# Nanobody variants against a Methylobacteriaceae receiver domain protein

The target was a response regulator receiver domain-containing protein from Methylobacteriaceae.

Target sequence: MDQPAPPAPRSDVRPDGTNDPRVLALVVESEAVLRIATADLLAEAGFEVLEAWSAPTATRQIELHTGLRLAIVDADLAGPQGRFVLAQEIAARRPDLSLIVLSAGLSPEPGDLPEQARFAQKPLSAALAREAWERIAR

Starting nanobody, numbered sequentially rather than by an antibody scheme: QLQLVESGGGLVQAGGSLRLSCTASGSDVKEGWFRQGPGKEREFVAYILYQHQVMYYADSVKGRFTISRDNAKNTLYLQMNSLKSEDTAVYYCAAAVGYLVMTPVWGKGTRVTVSS

In silico complex, binder last:
């Protein structure tokens, strides 16, 4: 019996769109399986999804895609000394960008997050992804 | 190179159960299950954080599916209970190994068909 083919990889880039303007989101997550899972939830909610797996790749995506509207940032990415450093850097660079900071760890203390950011526990829920879509897309 | 082998798929009646297995050829893998139904995009099912035994599930499977790992056998499991026709799909395990983790390694998949 023939074995099924592996699932098609999701496209990193979507060409010029269909009927609706694209609403771009960025997923910053170093764990590839969890990054894909998070990206799938955002795509199901309606976002076109860009991926990053490190602070430098996240910064590059933000610089390359000025139309970006949402970033999902893994607090655990920066190692033990900087859970919220990337989120703070993104907020400083793009104060217009919606941020959701995900973690498996403890909730932030006051001042840990940029004011524009929301905190949530991993994994991203379908409900939160839909809520973000409704807020950002209209 | 990391290779993943799934097994345990088959035909089952709605309400039934199956257990899928995924055996990795390497160690220190970070693993999850995805599925792709006929004419659908791939869908995340479950992920386990190897060192911490933290389990994440898609909303569509919470309470029905359980992910687990036997570290001694390097085997990932997905226990699927209370199966529904919408669970019909090819199920894939996915894993990442090492520090260059831009794209996960996928298994060949195992087909699950849930008949009503």
């Amino acid at each position: 019996m023939d074995q099924p083919a592996p699932p098609a990889p999701r496209s990193d880039v979507r060409p010029d769109g269909t009927n609706d303007p694209r609403v771009l989101a960025l997923v910053v997550e170093s764990e590839a399986v969890l990054r894909i899972a998070t990206a799938d939830l955002l795509a199901e909610a309606g976002f076109e999804v860009l991926e990053a797996w490190s602070a430098p790749t996240a910064t590059r995506q933000i610089e390359l895609h000025t139309g970006l509207r949402l970033a999902i940032v893994d607090a655990d990415l920066a190692g033990p000394q900087g859970r919220f450093v990337l989120a703070q850097e993104i907020a400083a660079r793009r104060p217009d960008l919606s941020l959701i900071v995900l973690s498996a760890g403890l909730s932030p203390e006051p001042g840990d997050l940029p004011e524009q950011a929301r905190f949530a526990q991993k994994p991203l829920s379908a409900a939160l992804a839909r809520e973000a879509w409704e807020r950002i897309a209209r | 190179q990391l290779q993943l082998v799934e097994s345990g798929g088959g035909l089952v009646q709605a309400g039934g159960s199956l257990r899928l297995s995924c055996t990795a050829s390497g160690s220190d893998v970070k693993e999850g299950w995805f599925r792709q139904g006929p004419g659908k995009e791939r869908e995340f099912v479950a992920y386990i954080l190897y060192q911490h035994q933290v389990m994440y599930y898609a909303d569509s499977v919470k309470g029905r599916f359980t992910i687990s790992r036997d570290n001694a056998k390097n085997t990932l499991y997905l226990q699927m209970n209370s199966l529904k026709s919408e669970d019909t799909a090819v199920y894939y395990c996915a894993a990442a190994v090492g520090y260059l983790v831009m794209t996960p390694v996928w298994g060949k998949g195992t087909r699950v068909t849930v008949s009503s």

All structures and binding outcomes were computational predictions, and none was measured.

## Round 1: K30G

K30G, in the binder's CDR1 loop, ranked below the starting design. Lys30 had rested against target Glu31, whereas the glycine variant could not be placed reliably. Losing a positive side chain beside an acidic one may have been the cost.

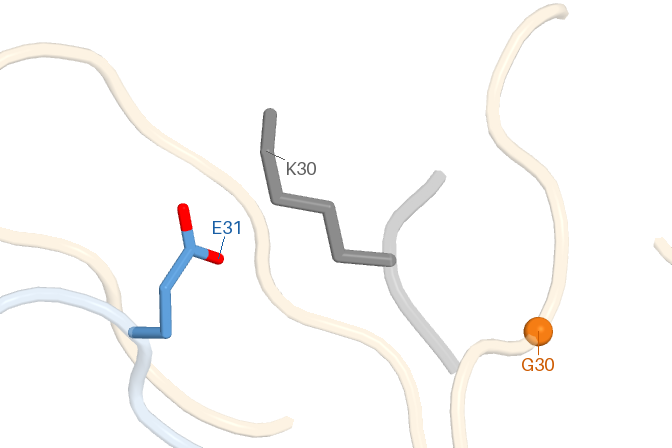
K30G overlaid on the earlier pose, with the old side chain in gray, the new residue in orange and target Glu31 in blue. In every panel, a dashed line is a polar contact in that particular model; the discussion ignores those that don't recur across predictions.

## Round 2: Y47N

Y47N, at the edge of CDR2, left the ranking essentially unchanged and was not kept. Tyr47 had hydrogen-bonded to target Glu31 and contacted target Val33 and Leu34; asparagine retained only Val33. New contacts from binder Arg42, Tyr56 and Tyr99 to target Asp40, Ala104 and Ser30, respectively, may have compensated.

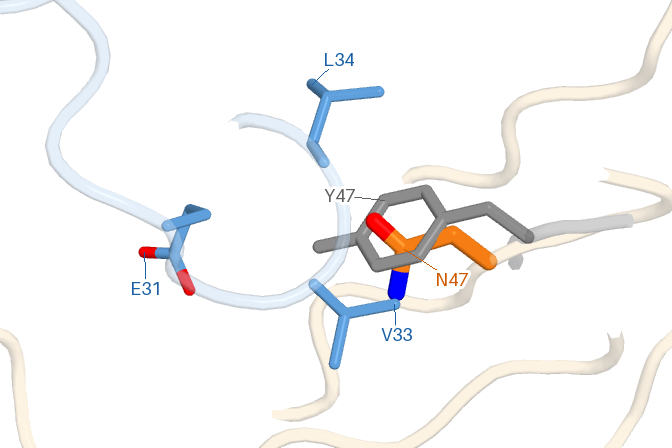
Y47N with target Glu31, Val33 and Leu34.

## Round 3: Y56D

Predicted affinity fell sharply with Y56D, on the strand following CDR2. Tyr56 had lain against target Leu34, Lys122 and Pro123, and the variant had no dependable binding geometry. A short, charged side chain probably suited this largely nonpolar patch poorly, despite the nearby lysine.

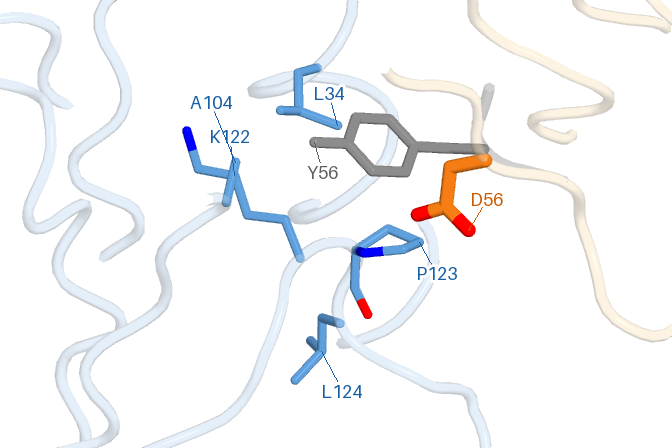
Y56D overlaid on the earlier pose, near target Leu34, Lys122 and Pro123.

## Round 4: G32Y

G32Y, at the end of CDR1, ranked far lower than the starting design. Gly32 had only grazed target Val33, and with tyrosine the binding mode became uncertain. There was probably too little room for an aromatic ring.

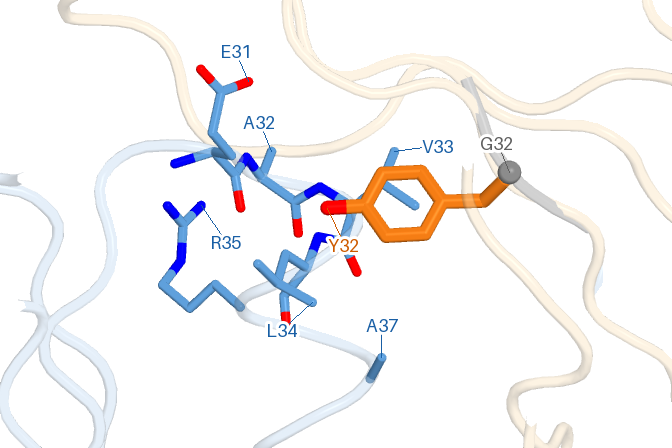
G32Y superimposed on the earlier pose, with target Glu31 through Arg35 and Ala37.

## Round 5: K30S, V101K and P104R

Combining K30S with the CDR3 mutations V101K and P104R lowered the ranking. Binder Lys30 had contacted target Glu31, Val101 had brushed target Ala32 and Arg35, and Pro104 had met target Ile36. No reliable complex emerged. Positive charges near target Arg35 and Ile36 may have been unfavorable, but the three effects could not be separated.

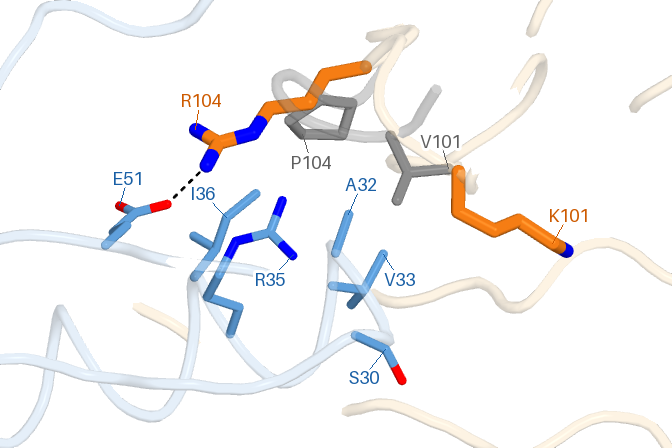
P104R and V101K near target Ala32, Val33, Arg35 and Ile36.

## Round 6: A95F

A95F, at the base of CDR3, scored about level with the starting design and was not retained. Like alanine, phenylalanine only skimmed target Val33, so the ring apparently added little useful packing. Binder Gln36 gained a hydrogen bond to the backbone of target Ala8, without evident benefit.

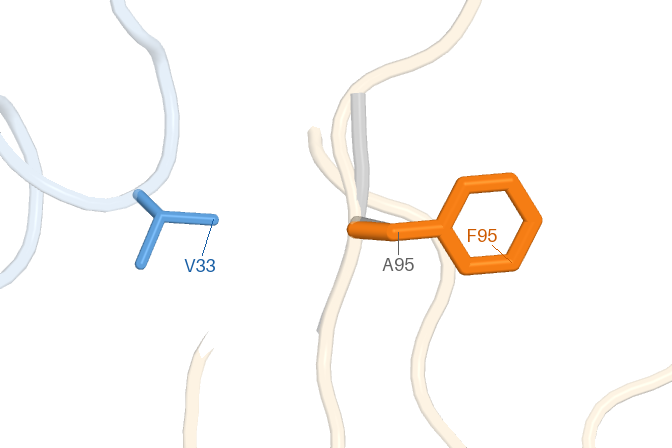
A95F beside target Val33.

## Round 7: Y47W

Y47W scored far below the starting design. Tyrosine had engaged target Glu31, Val33 and Leu34, but the tryptophan variant could not be positioned with confidence. Since the smaller asparagine had been tolerated, excess bulk was a likelier cause than loss of the tyrosine hydrogen bond.

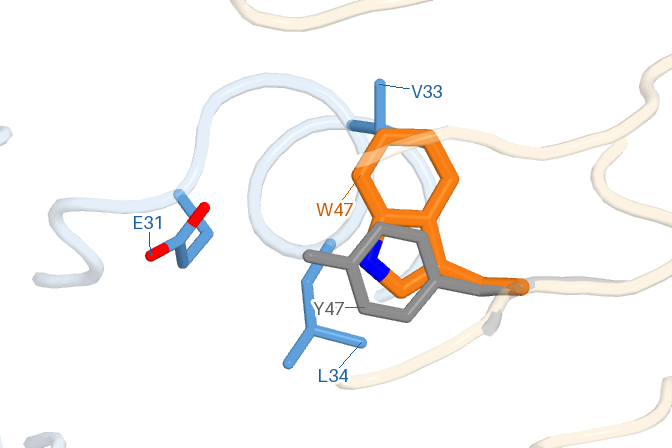
Y47W overlaid on the earlier pose, with target Glu31, Val33 and Leu34.

## Round 8: P104L

Predicted affinity rose sharply with P104L in CDR3, and this variant became the working design. Proline had contacted target Ile36, while leucine covered Ala32 and Val33 as well, plausibly burying more of this nonpolar helical surface.

Binder Arg42, Phe44 and Tyr47 also gained packing against target Asp40, Val33 and Glu31, respectively. Binder Tyr92 lost its hydrogen bond to the backbone of target Ala5.

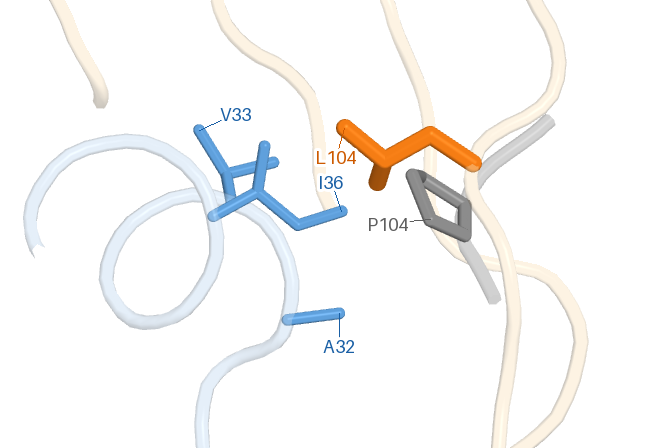
P104L with target Ala32, Val33 and Ile36.

## Round 9: A96D

A96D, early in CDR3, ranked higher and joined Leu104 in the working design. Aspartate packed against target Ala32, which alanine had scarcely reached, and binder Met102 gained contact with target Glu51. The added packing apparently outweighed the drawback of a negative charge close to target Glu31.

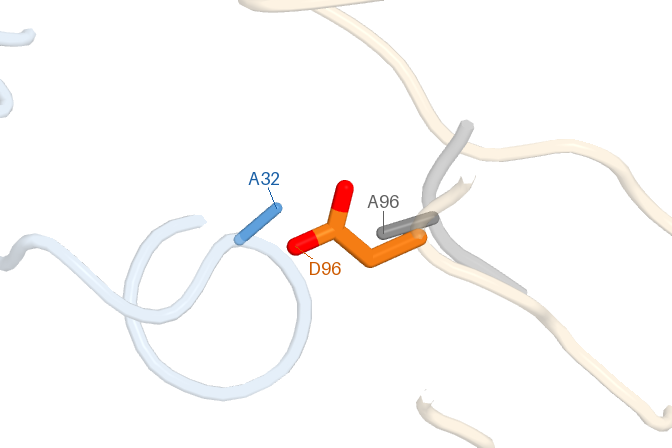
A96D beside target Ala32.

## Round 10: Y56L

Y56L ranked far worse than the working design. In that design Tyr56 touched target Leu34, Ala104, Lys122 and Pro123. Leucine kept all but Ala104, and binder Met102 lost target Glu51. The broader ring may have covered the patch better in this background, although the contact changes were modest for so large a drop.

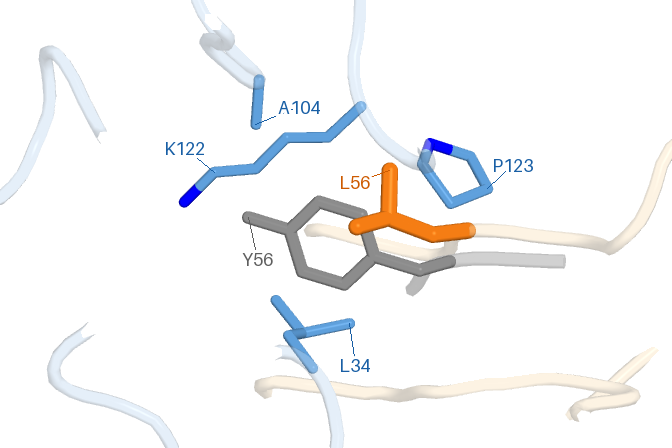
Y56L with target Leu34, Ala104, Lys122 and Pro123.

## Round 11: G32R, L49I and Y56L

Together, G32R, L49I and Y56L scored far below the working design. Binder Gly32 had grazed target Val33, Leu49 had contacted target Glu31, and Tyr56 had covered the patch around target Leu34. The variant's placement was uncertain. Y56L had already been costly alone, and arginine may have crowded position 32, but each mutation's share was unresolved.

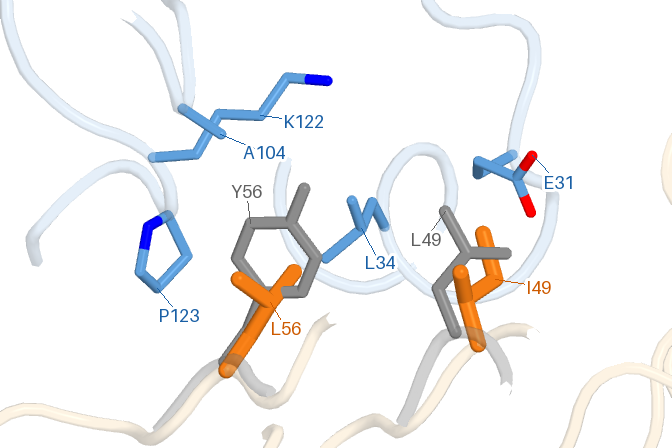
Y56L and L49I overlaid on the earlier pose, near target Glu31, Leu34, Lys122 and Pro123.

## Round 12: L104P

With the reversion L104P, predicted affinity fell steeply, so leucine stayed. Proline retained target Ala32 and Ile36 but lost Val33. Binder Phe44, Val101 and Met102 also lost contact with target Val33, Trp53 and Glu51, respectively.

Binder Asp96 gained packing against target Glu31 and a hydrogen bond to the target Ala32 backbone, while the binder Met102 backbone bonded to target Arg35. These gains apparently did not replace the lost packing.

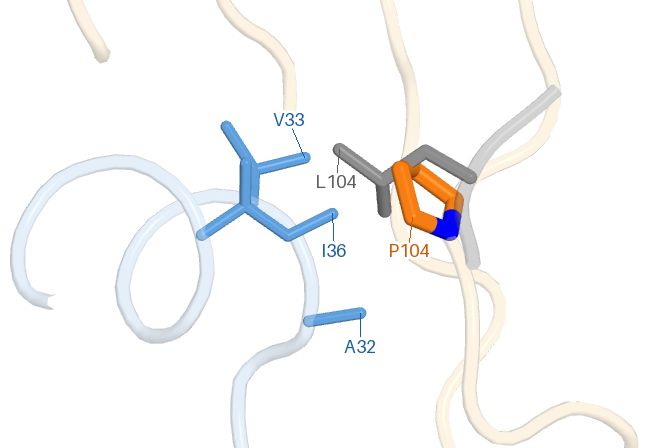
L104P with target Ala32, Val33 and Ile36.

## Round 13: Y47R, Y56E and D96L

The combination of Y47R, Y56E and D96L ranked far lower than the working design. Both binder tyrosines had leaned on target Leu34 and its surroundings, and Asp96 had contacted target Ala32. No trustworthy pose was obtained. Two new charges near nonpolar surface may have outweighed any relief of repulsion from target Glu31, though the effects were not separable.

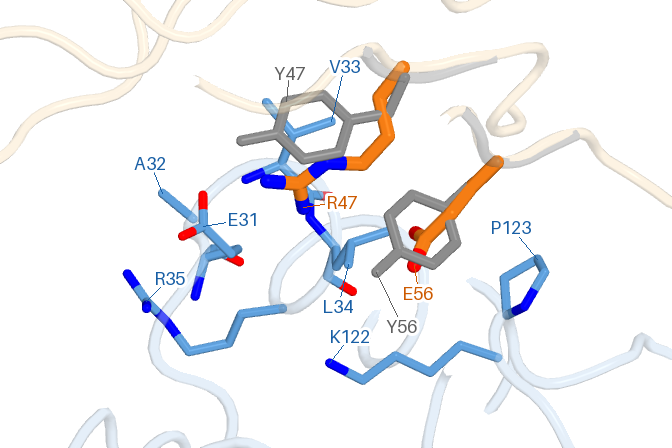
Y47R and Y56E superimposed on the earlier pose, with target Glu31 through Arg35, Lys122 and Pro123.

## Round 14: M102W

M102W in CDR3 made no appreciable difference to predicted affinity and was not adopted. Methionine had contacted target Glu51 and Trp53, whereas tryptophan met only Trp53. An aromatic partner for that residue appeared to offer no advantage over a flexible nonpolar one.

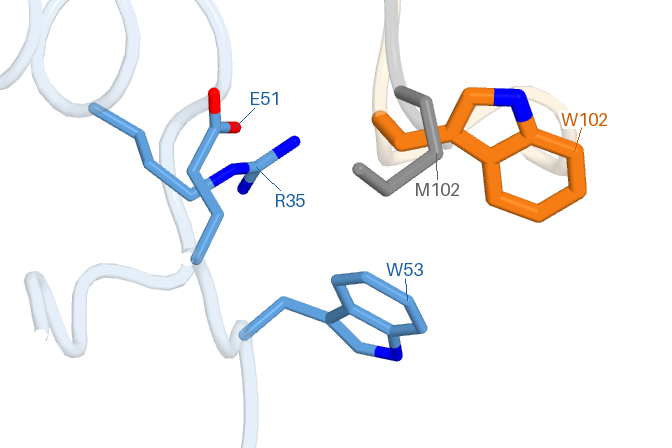
M102W with target Arg35, Glu51 and Trp53.

## Round 15: Y56L, A94I and L104P

Y56L, A94I and L104P together scored above the working design, and all three were carried forward. At the base of CDR3, Ile94 packed against target Val33, which alanine had hardly touched. Leu56 kept target Leu34 and Lys122 but lost Ala104 and Pro123, while Pro104 kept target Ala32 and Ile36 but lost Val33. Binder Phe34 and Phe44 also left target Val33, Phe44 gained target Leu34, and Asp96 no longer lay close to the charge of target Glu31.

Y56L and L104P had each ranked far worse alone, so the effects appeared to depend on context. Ile94 may have taken over the packing of target Val33 and let the interface resettle, but A94I was never tested by itself.

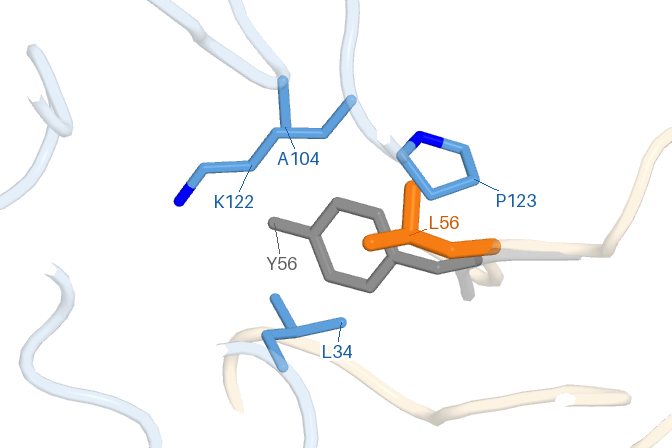
Y56L with target Leu34, Ala104, Lys122 and Pro123.

## Round 16: I94L

I94L ranked far worse than the new working design. Both isomers contacted target Val33. Binder Phe34 regained that residue, while binder Glu41 lost a salt bridge to target Arg10. Isoleucine's branching near the backbone may have fitted better, but the contacts did not fully explain the size of the loss.

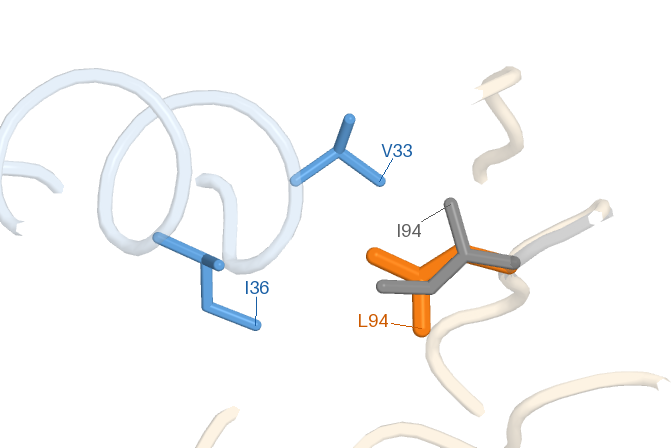
I94L with target Val33 and Ile36.

## Round 17: K30G

Predicted affinity fell when K30G was made in the working design. Lys30 had formed a salt bridge with target Glu31, whereas glycine made no persistent contact. The binder's own Glu31 now lay close to target Glu31, suggesting that an attraction had been exchanged for a repulsion.

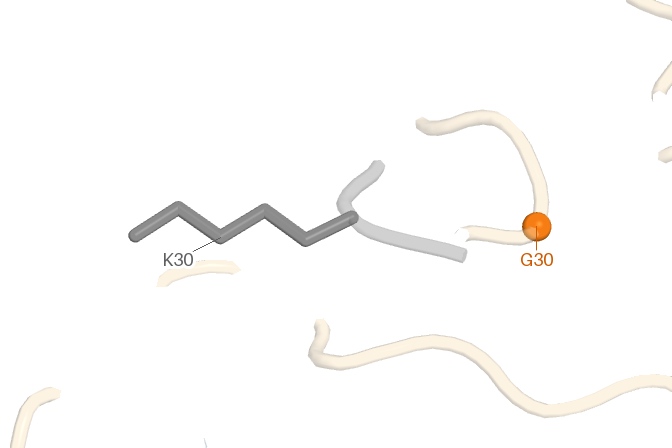
K30G with the earlier binder overlaid on the new pose and no target residue near enough to be drawn.

## Round 18: L49T

L49T in CDR2 ranked lower and was not kept. Leucine had rested against target Glu31, but the shorter, more polar threonine held no stable contact. Binder Asp96 came close to the like charge of target Glu31, and binder Glu41 lost its salt bridge to target Arg10. Any of these changes could have contributed.

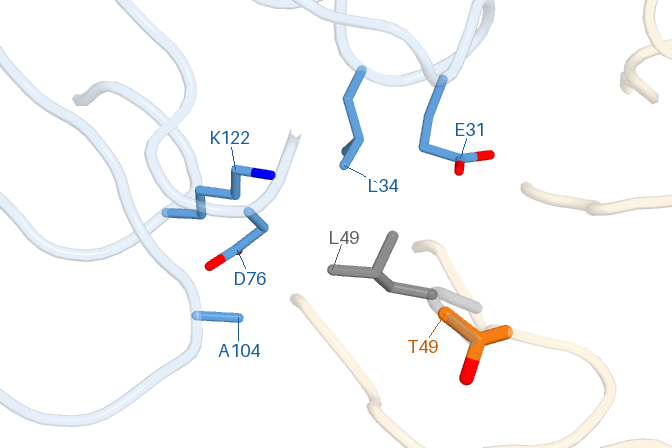
L49T with target Glu31, Leu34, Asp76, Ala104 and Lys122.

## Final design: Y56L, A94I and A96D

The best design came from round 15. With Pro104 restored, it differed from the start by Y56L, A94I and A96D. It ranked far above the starting design, and its interface was predicted with confidence.

Final sequence: QLQLVESGGGLVQAGGSLRLSCTASGSDVKEGWFRQGPGKEREFVAYILYQHQVMLYADSVKGRFTISRDNAKNTLYLQMNSLKSEDTAVYYCIADVGYLVMTPVWGKGTRVTVSS

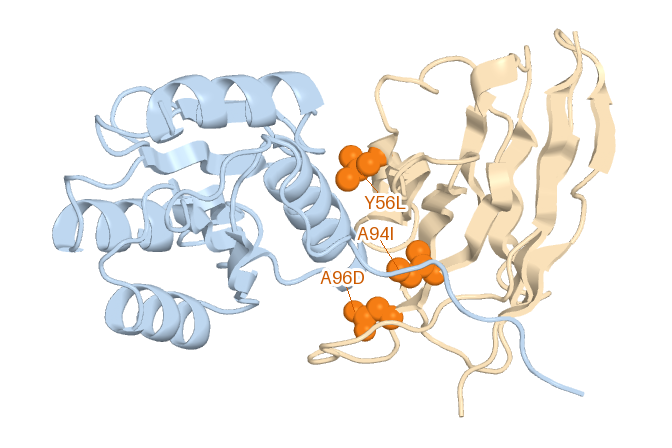
The final complex, with the target in pale blue, the binder in pale orange and side chains that differ from the start as orange spheres.

The predictions favored closely fitted nonpolar packing on the target helix bearing Ala32, Val33, Leu34, Ile36 and Ala37, supplied by binder Phe34, Phe44, Tyr47, Leu56, Ile94 and Pro104. Binder positions 56, 94 and 104 were best chosen as a set. With Ala94, Tyr56 and Leu104 were strongly preferred; with Leu56 and Pro104, isoleucine at 94 ranked far above leucine.

Around this core, the predictions favored a positive Lys30 and a nonpolar Leu49 beside target Glu31, and Asp96 over alanine against target Ala32. The final model also had salt bridges from binder Glu41 and Arg42 to target Arg10 and Asp40, respectively. Target Trp53 accepted either methionine or tryptophan at binder position 102.

The predictions disfavored bulk in place of binder Gly32, tryptophan at 47, an acidic residue at 56, glycine at 30 and threonine at 49. Larger aromatic side chains at binder positions 95 and 102 brought no predicted gain.